Substitutions in a minibinder against a wheat LEA-2 domain protein

The target, a late embryogenesis abundant protein with an LEA-2 subgroup domain, from Triticum: MWAPITATFLIYWLIYRPDRFHPRTDSAVLATFHITNDSLRYDLAVDLSFRNTQRVSILYLDVAASMYYNGTRLGPTDDALPSFRQGPKNTIVLHPAFNGVVTVDSGVVAELERERAAGTVHLRVTVSLTLMYKVLFIKDIFFYKYDCWLWFPPPSNSTPVLFYGDGTKCWRI

The starting binder, 81 residues long: SLEEIKEVLKSIKKEIKYYISIEKLEDILKKKIEAVEAYPRSKNRYFVAIYYKDGDDKYTDVIRISKKSYEKLKKAIEKEQ

This is the structural model for those sequences.
């Protein structure tokens, strides 16, 4: 009697171990990132990969990504990413992109000046996931949020810069 | 046909280069493509999902496209079926 129950808990624990499931930043390109008259112009494209190492399919019910600099959200959440089914041992690659102009305060201006002088600009992309796992008779829905940290040389007006931490793990919040 | 779907994808590569590099798209199109799906989402957003294999690994790339490109791709996909 207890052997099937113990096996069920072990299987459940193995499937729903969130620290084994994490997005990775495969690549990113920062084309524009500068401030003029307290307006920050940004243009970022990111490739995020999601590997299912489990033996069951994962249904992504909702996927959203948001871009931040120095704690300030730089644009609308990209909640328009599709829902999809990820089979076992499959890698899904999503291509969120962020461009626009946002008014920033003096703290953001000062931080960008400091990072330009230091030679490295740090950005954060937050990924929110609503996942459904179906194992036999059980359906469970989980909400996960991850921070993907990105670093770039300061971009010039004419030359996009590349992120050199490809394959870097995003961290669960 | 699959070749018709590939030609539509090649025809829109400049439109989607903001999301995926042209070189990366060309590399994907050389792989063993298992399926291509196109779907609409809210706020007039459209996507293509390309299911392919690279060796023993399975991949799915999901790329944002325009409404015009979605309709062309949907027609090509429907002919495949």
């Amino acid at each position: 009697m207890w052997a099937p129950i113990t096996a069920t808990f072990l299987i459940y624990w193995l499937i729903y171990r969130p620290d084994r499931f994490h997005p990775r930043t495969d690549s990113a390109v920062l084309a524009t990132f500068h401030i003029t008259n307290d307006s920050l112009r940004y243009d970022l494209a990111v490739d995020l990969s999601f590997r299912n190492t489990q033996r069951v399919s994962i249904l992504y019910l909702d996927v959203a990504a948001s871009m931040y600099y120095n704690g300030t959200r730089l644009g609308p959440t990209d909640d328009a990413l599709p829902s999809f089914r990820q089979g076992p041992k499959n890698t899904i690659v999503l291509h969120p992109a962020f461009n626009g102009v946002v008014t920033v305060d003096s703290g953001v201006v000062a931080e960008l000046e400091r990072e330009r002088a230091a030679g490295t600009v740090h950005l954060r992309v937050t990924v929110s996931l609503t996942l459904m796992y179906k194992v036999l008779f059980i359906k469970d829905i989980f909400f996960y949020k991850y921070d993907c940290w990105l670093w770039f040389p300061p971009p010039s007006n004419s030359t996009p810069v590349l992120f050199y931490g490809d394959g870097t793990k995003c961290w669960r919040i | 046909s699959l070749e018709e779907i590939k030609e539509v994808l090649k025809s829109i590569k400049k439109e989607i280069k903001y999301y995926i590099s042209i070189e990366k798209l060309e590399d994907i199109l050389k792989k063993k493509i298992e399926a291509v799906e196109a779907y609409p989402r809210s706020k007039n957003r459209y996507f293509v999902a390309i299911y392919y294999k690279d060796g023993d690994d399975k991949y799915t790339d999901v790329i944002r496209i325009s409404k015009k490109s979605y309709e062309k791709l949907k027609k090509a996909i429907e002919k495949e079926q």

The site centres on the target strand from Lys89 to Leu94. The binder's third strand lies alongside it, with binder residues 58, 60 and 62 making backbone hydrogen bonds to target Thr91 and Val93. On one flank, the binder's first two strands meet the target's Asp79–Ser83 loop. On the other, its helical region reaches target Asp47, His95 and Ala97. All structures and binding outcomes here come from prediction, and none has been measured.

1. For R45K, predicted affinity is unaltered. Arg45, on the binder's second strand, rests against target Ala80, whereas lysine only grazes it. The contact appears to matter little, and the starting sequence remains the working design.

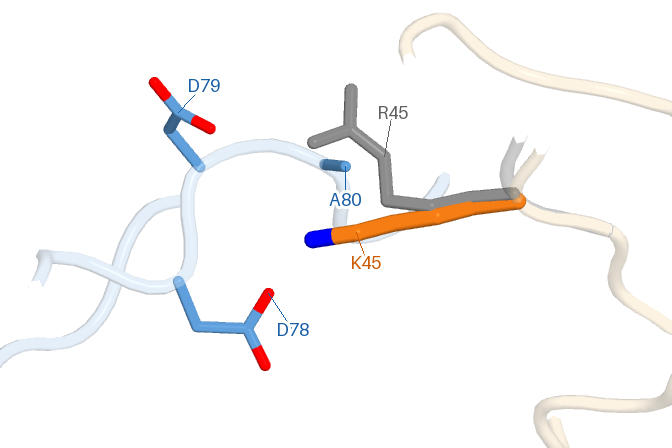
R45K beside target Asp78, Asp79 and Ala80, with the old side chain in gray, the new one in orange and target residues in blue. Throughout, dashed lines are the polar contacts of just the one model drawn; the text follows the consensus of the predictions, so the two can differ.

2. The R45H variant is modelled as neither stronger nor weaker than the working design. Histidine keeps the Ala80 contact, while binder Arg41 trades its hydrogen bond to the target's Ser83 backbone for a salt bridge with target Asp62. Position 45 seems tolerant, and the arginine stays.

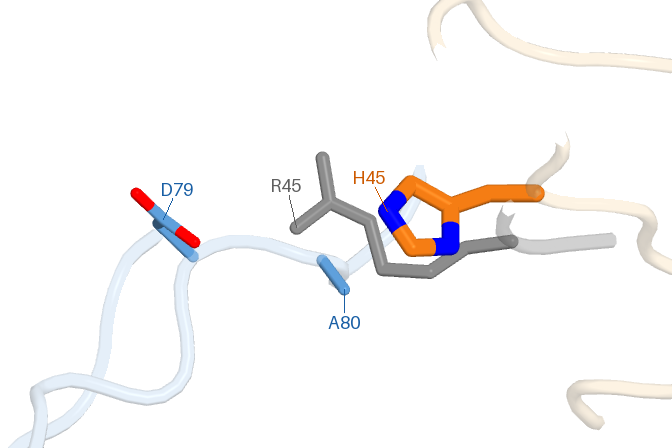
R45H beside target Asp79 and Ala80.

3. Consider V62I, which is predicted to improve binding. Val62, on the binder's pairing strand, sits against target Pro82 and Leu94. Isoleucine keeps these contacts and the backbone bond to Val93, and also reaches Phe84. The extra carbon probably fills this hydrophobic patch better, even though binder Arg41 loses a hydrogen bond to Ser83 and binder Phe47 loses Leu81. V62I enters the working design.

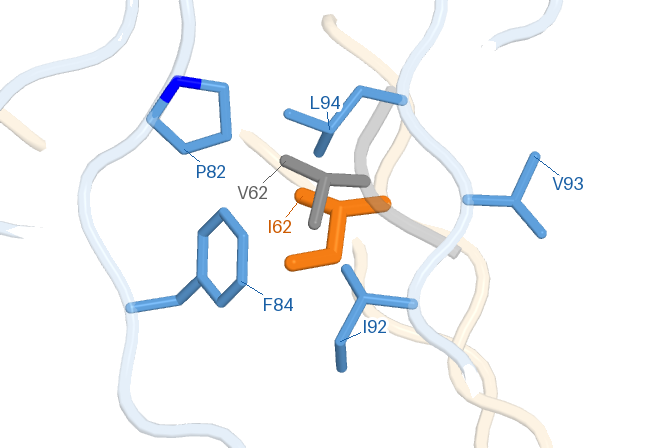
V62I among target Pro82, Phe84, Ile92, Val93 and Leu94.

4. Y19E/D61N probably lowers affinity, according to the model. Asn61 preserves the aspartate's contact with target Val93 and hydrogen bond to His95. In the binder's first helix, Tyr19 brushes target Asp47, His95 and Ala97, but glutamate brushes only His95, and neighbouring Tyr18 loses Ala97. A new negative charge near Asp47 could be unfavourable, though the two effects cannot be separated. Neither substitution is kept.

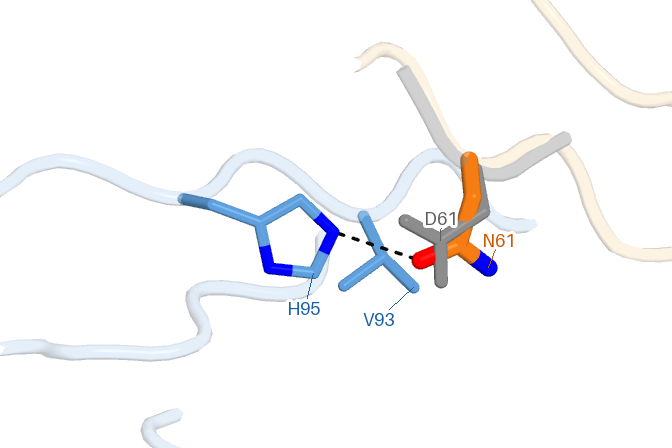
D61N beside target Val93 and His95.

5. For the D61L/I62F variant, computed affinity declines sharply. The model can no longer place the binder reliably. Leucine cannot make the side-chain hydrogen bond that Asp61 offers target His95, and phenylalanine may be too bulky for the space Ile62 fills. Either could be responsible, and both are dropped.

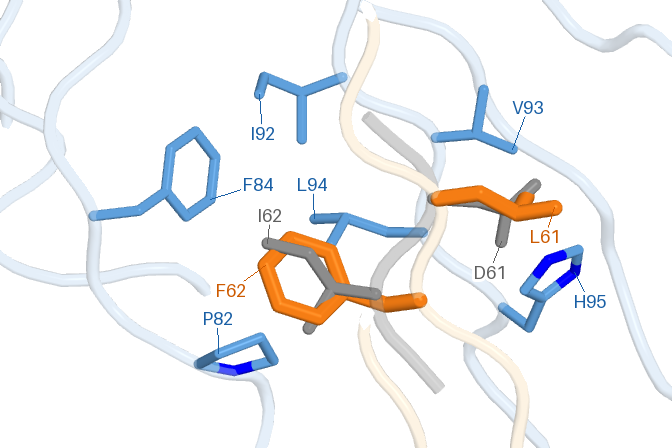
D61L/I62F with target Pro82, Phe84 and Ile92 through His95.

6. Predicted binding after K58T is worse than that of the working design. Lys58, on the pairing strand, makes a backbone hydrogen bond with target Thr91. Threonine retains it and adds hydrogen bonds to Asn90 and the Lys89 backbone. These contacts do not explain the decline, and lysine stays.

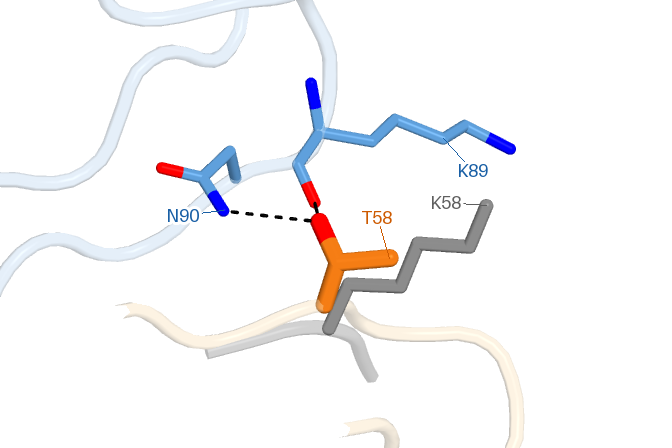
K58T beside target Lys89 and Asn90.

7. With Y19M, expected affinity is unchanged. Methionine gives up the tyrosine's light contacts and finds no lasting partner. Nearby, binder Ile20 exchanges target His95 for Val29, while binder Tyr18 gains Ala45 and Lys58 gains Asn90. The ring seems dispensable in this arrangement, but the substitution brings no advantage and is not kept.

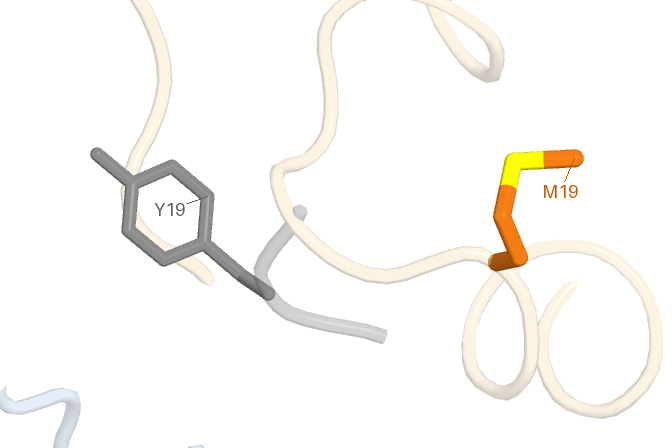
Y19M, with the old binder laid onto the new pose and no target residue close enough to be drawn.

8. The F47M variant is predicted to be a much weaker binder than the working design. Phe47, on the binder's second strand, lies against target Pro82, and with methionine no dependable complex emerges. Aromatic rings stack well on proline, so a flat, rigid face may supply something that a flexible hydrophobic chain cannot. Phenylalanine stays.

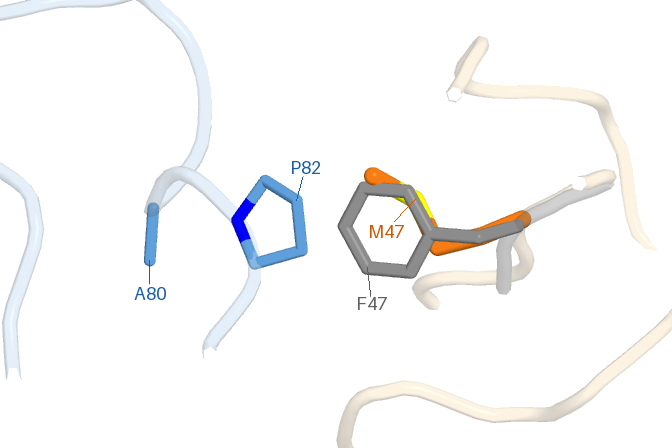
F47M beside target Ala80 and Pro82.

9. Consider K58V/I62L, which greatly worsens modelled binding. Val58 keeps the backbone bond to target Thr91, and Leu62 meets the same partners as isoleucine, so the contacts leave the loss unexplained. Leucine favours strands less than isoleucine does, but threonine has already shown position 58 to be sensitive, and either change could contribute. The pair is discarded.

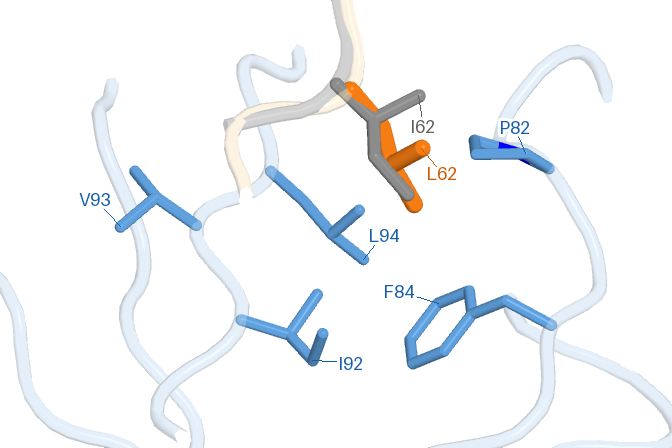
I62L among target Pro82, Phe84, Ile92, Val93 and Leu94.

10. The model suggests that T60I/I62E lowers affinity severely. In the working design, Thr60 lies against target Ile92 and pairs through its backbone with Thr91 and Val93, but the variant has no reliably predicted placement. Glutamate would bring a charge into the Pro82, Phe84 and Leu94 patch, a plausible cause, although the loss of the threonine may also count. Neither is kept.

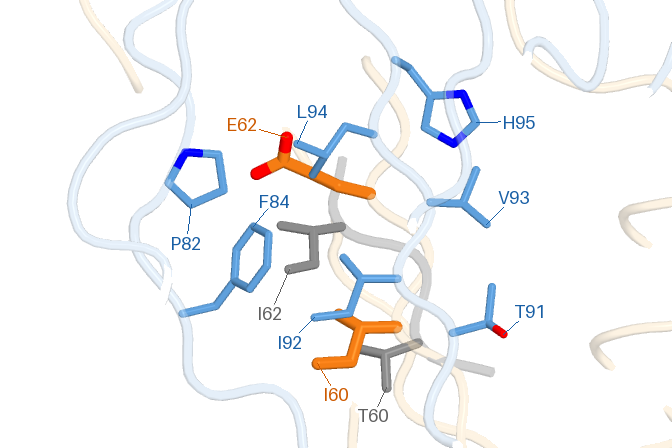
T60I/I62E with target Pro82, Phe84 and Thr91 through His95.

11. For the F47K variant, predicted affinity falls steeply. As with methionine, the model cannot settle on a bound arrangement. Lysine replaces the ring against target Pro82 with a flexible, charged chain, and the nearby Asp78 and Asp79 apparently offer no compensation. It is not adopted.

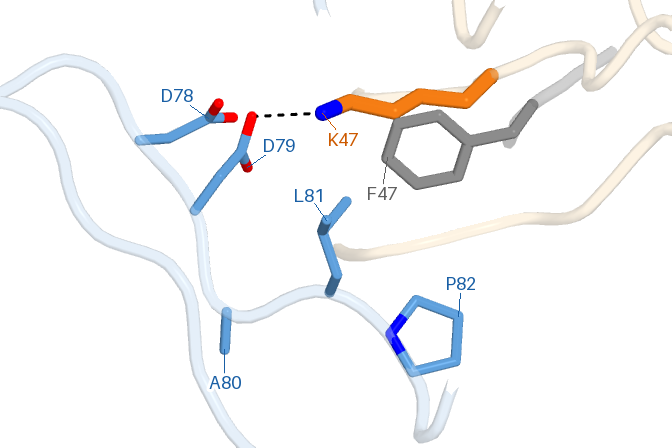
F47K beside target Asp78 through Pro82.

12. Computed binding after F47V is worse than the working design's. Valine loses target Pro82 and only skims Ala80, while binder Ile62 slips from Pro82 to Leu81. This suggests that the ring also helps hold Ile62 against its patch. The short, strand-favouring valine costs less than methionine or lysine, but Phe47 is retained.

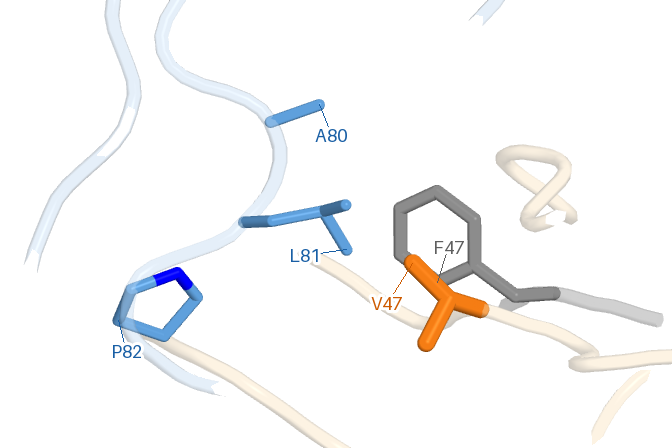
F47V beside target Ala80, Leu81 and Pro82.

13. For F47S/Y59F, predicted affinity is compromised. Phe59, on the pairing strand, contacts target Thr91 just as the tyrosine does. Ser47 makes no persistent contact, and binder Arg45 loses Ala80, although binder Tyr19 and Arg41 gain hydrogen bonds to the backbone of His95 and Ala80, respectively. Losing the ring at 47 is the likelier cause, given the earlier steps, but Y59F is not tested alone. Both are dropped.

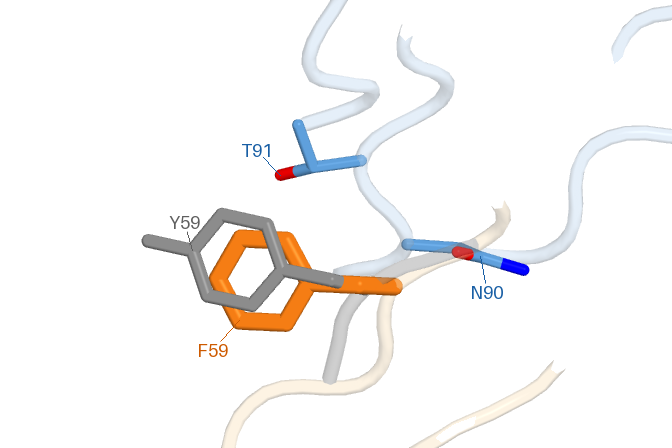
Y59F beside target Asn90 and Thr91.

14. The K24L variant is modelled as a weaker binder than the working design. Lys24, in the binder's second helix, forms a salt bridge with target Asp47. Leucine only brushes Asp47 and His95, and its nonpolar bulk may suit these polar neighbours poorly. Lysine stays.

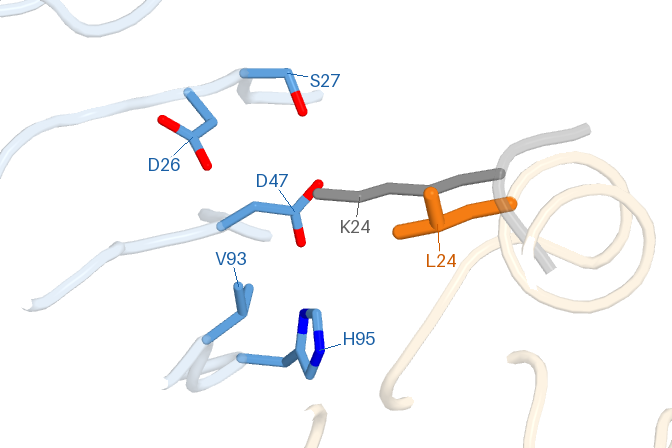
K24L near target Asp26, Ser27, Asp47, Val93 and His95.

15. Consider K24G, which leaves predicted binding about where it is. Glycine makes no lasting contact, and the binder shifts: its Tyr18 moves from target Ala97 to Ala45, Ile20 moves from His95 to Val29, and Lys58 gains Asn90. The salt bridge is therefore not indispensable, and its loss alone seems not to explain the leucine result. Perhaps removing the side chain allows a compensating adjustment. The working design is unchanged.

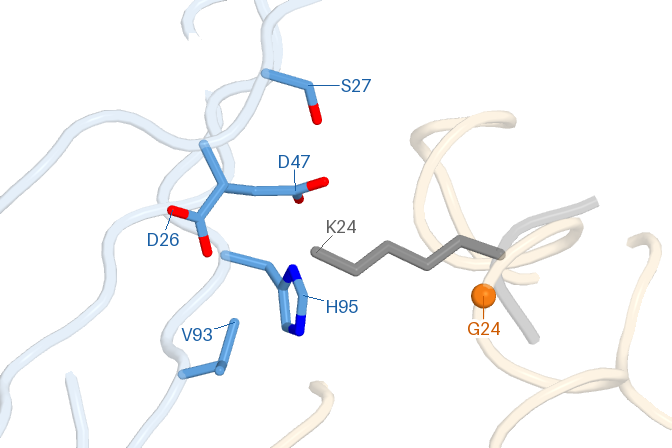
K24G near target Asp26, Ser27, Asp47, Val93 and His95.

16. According to the model, Y18N/R41K probably boosts affinity. In the first helix, Tyr18 lies against target Ala97 and Asn99 and hydrogen-bonds to the latter, whereas asparagine only grazes Ala45 and Ala97. On the first strand, Arg41 has just a glancing contact with Ser83, but lysine hydrogen-bonds to the Leu81 backbone and leans on Pro82. Binder Tyr19 also gains Asp79, Tyr39 bonds to the Ser83 backbone, and Phe47 recovers Leu81. A closer fit to this target loop may account for the gain, though neither substitution can take sole credit. Both are carried forward.

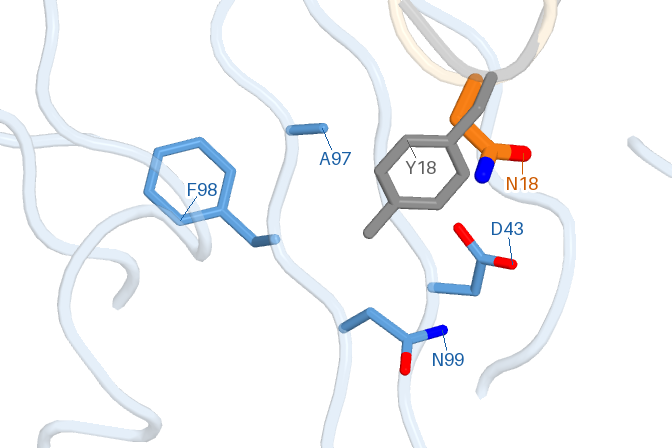
Y18N near target Asp43, Ala97, Phe98 and Asn99.

The best design overall carries Y18N/R41K/V62I: SLEEIKEVLKSIKKEIKNYISIEKLEDILKKKIEAVEAYPKSKNRYFVAIYYKDGDDKYTDIIRISKKSYEKLKKAIEKEQ

It is predicted to bind far better than the starting design, with a confidently modelled interface that also includes a salt bridge from binder Arg64 to target Asp79.

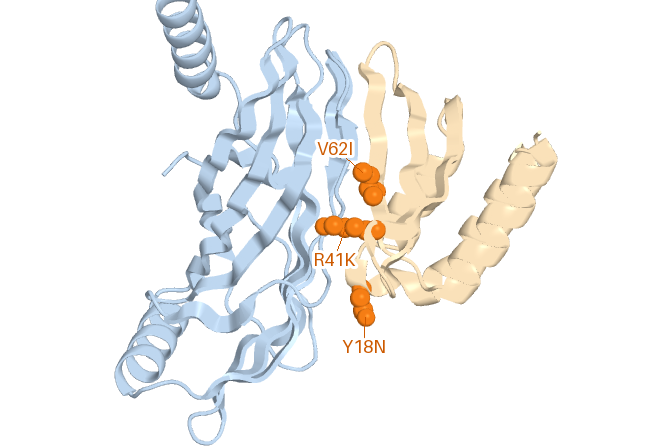
The final complex, with the target in pale blue, the binder in pale orange and side chains that differ from the start as orange spheres.

For this target, the predictions favour a binder strand paired with Thr91 and Val93, backed by close hydrophobic packing around Pro82. Binder position 62 does best with isoleucine, which spans target Pro82, Phe84 and Leu94. Leucine, phenylalanine and glutamate there all belong to much poorer variants, though always with a second substitution. Position 47 calls for the phenylalanine ring, since every replacement tried fares worse, the long, flexible ones most of all.

Along the pairing strand, the predictions favour keeping Lys58, where added hydrogen bonds bring no benefit, and give no reason to replace Thr60 or Asp61. They also favour polar contacts to the target's Asp79–Ser83 loop, as seen with the Asn18 and Lys41 combination. Binder position 45 accepts lysine or histidine, and 19 accepts methionine. Position 24 can do without its salt bridge, but leucine there is best avoided.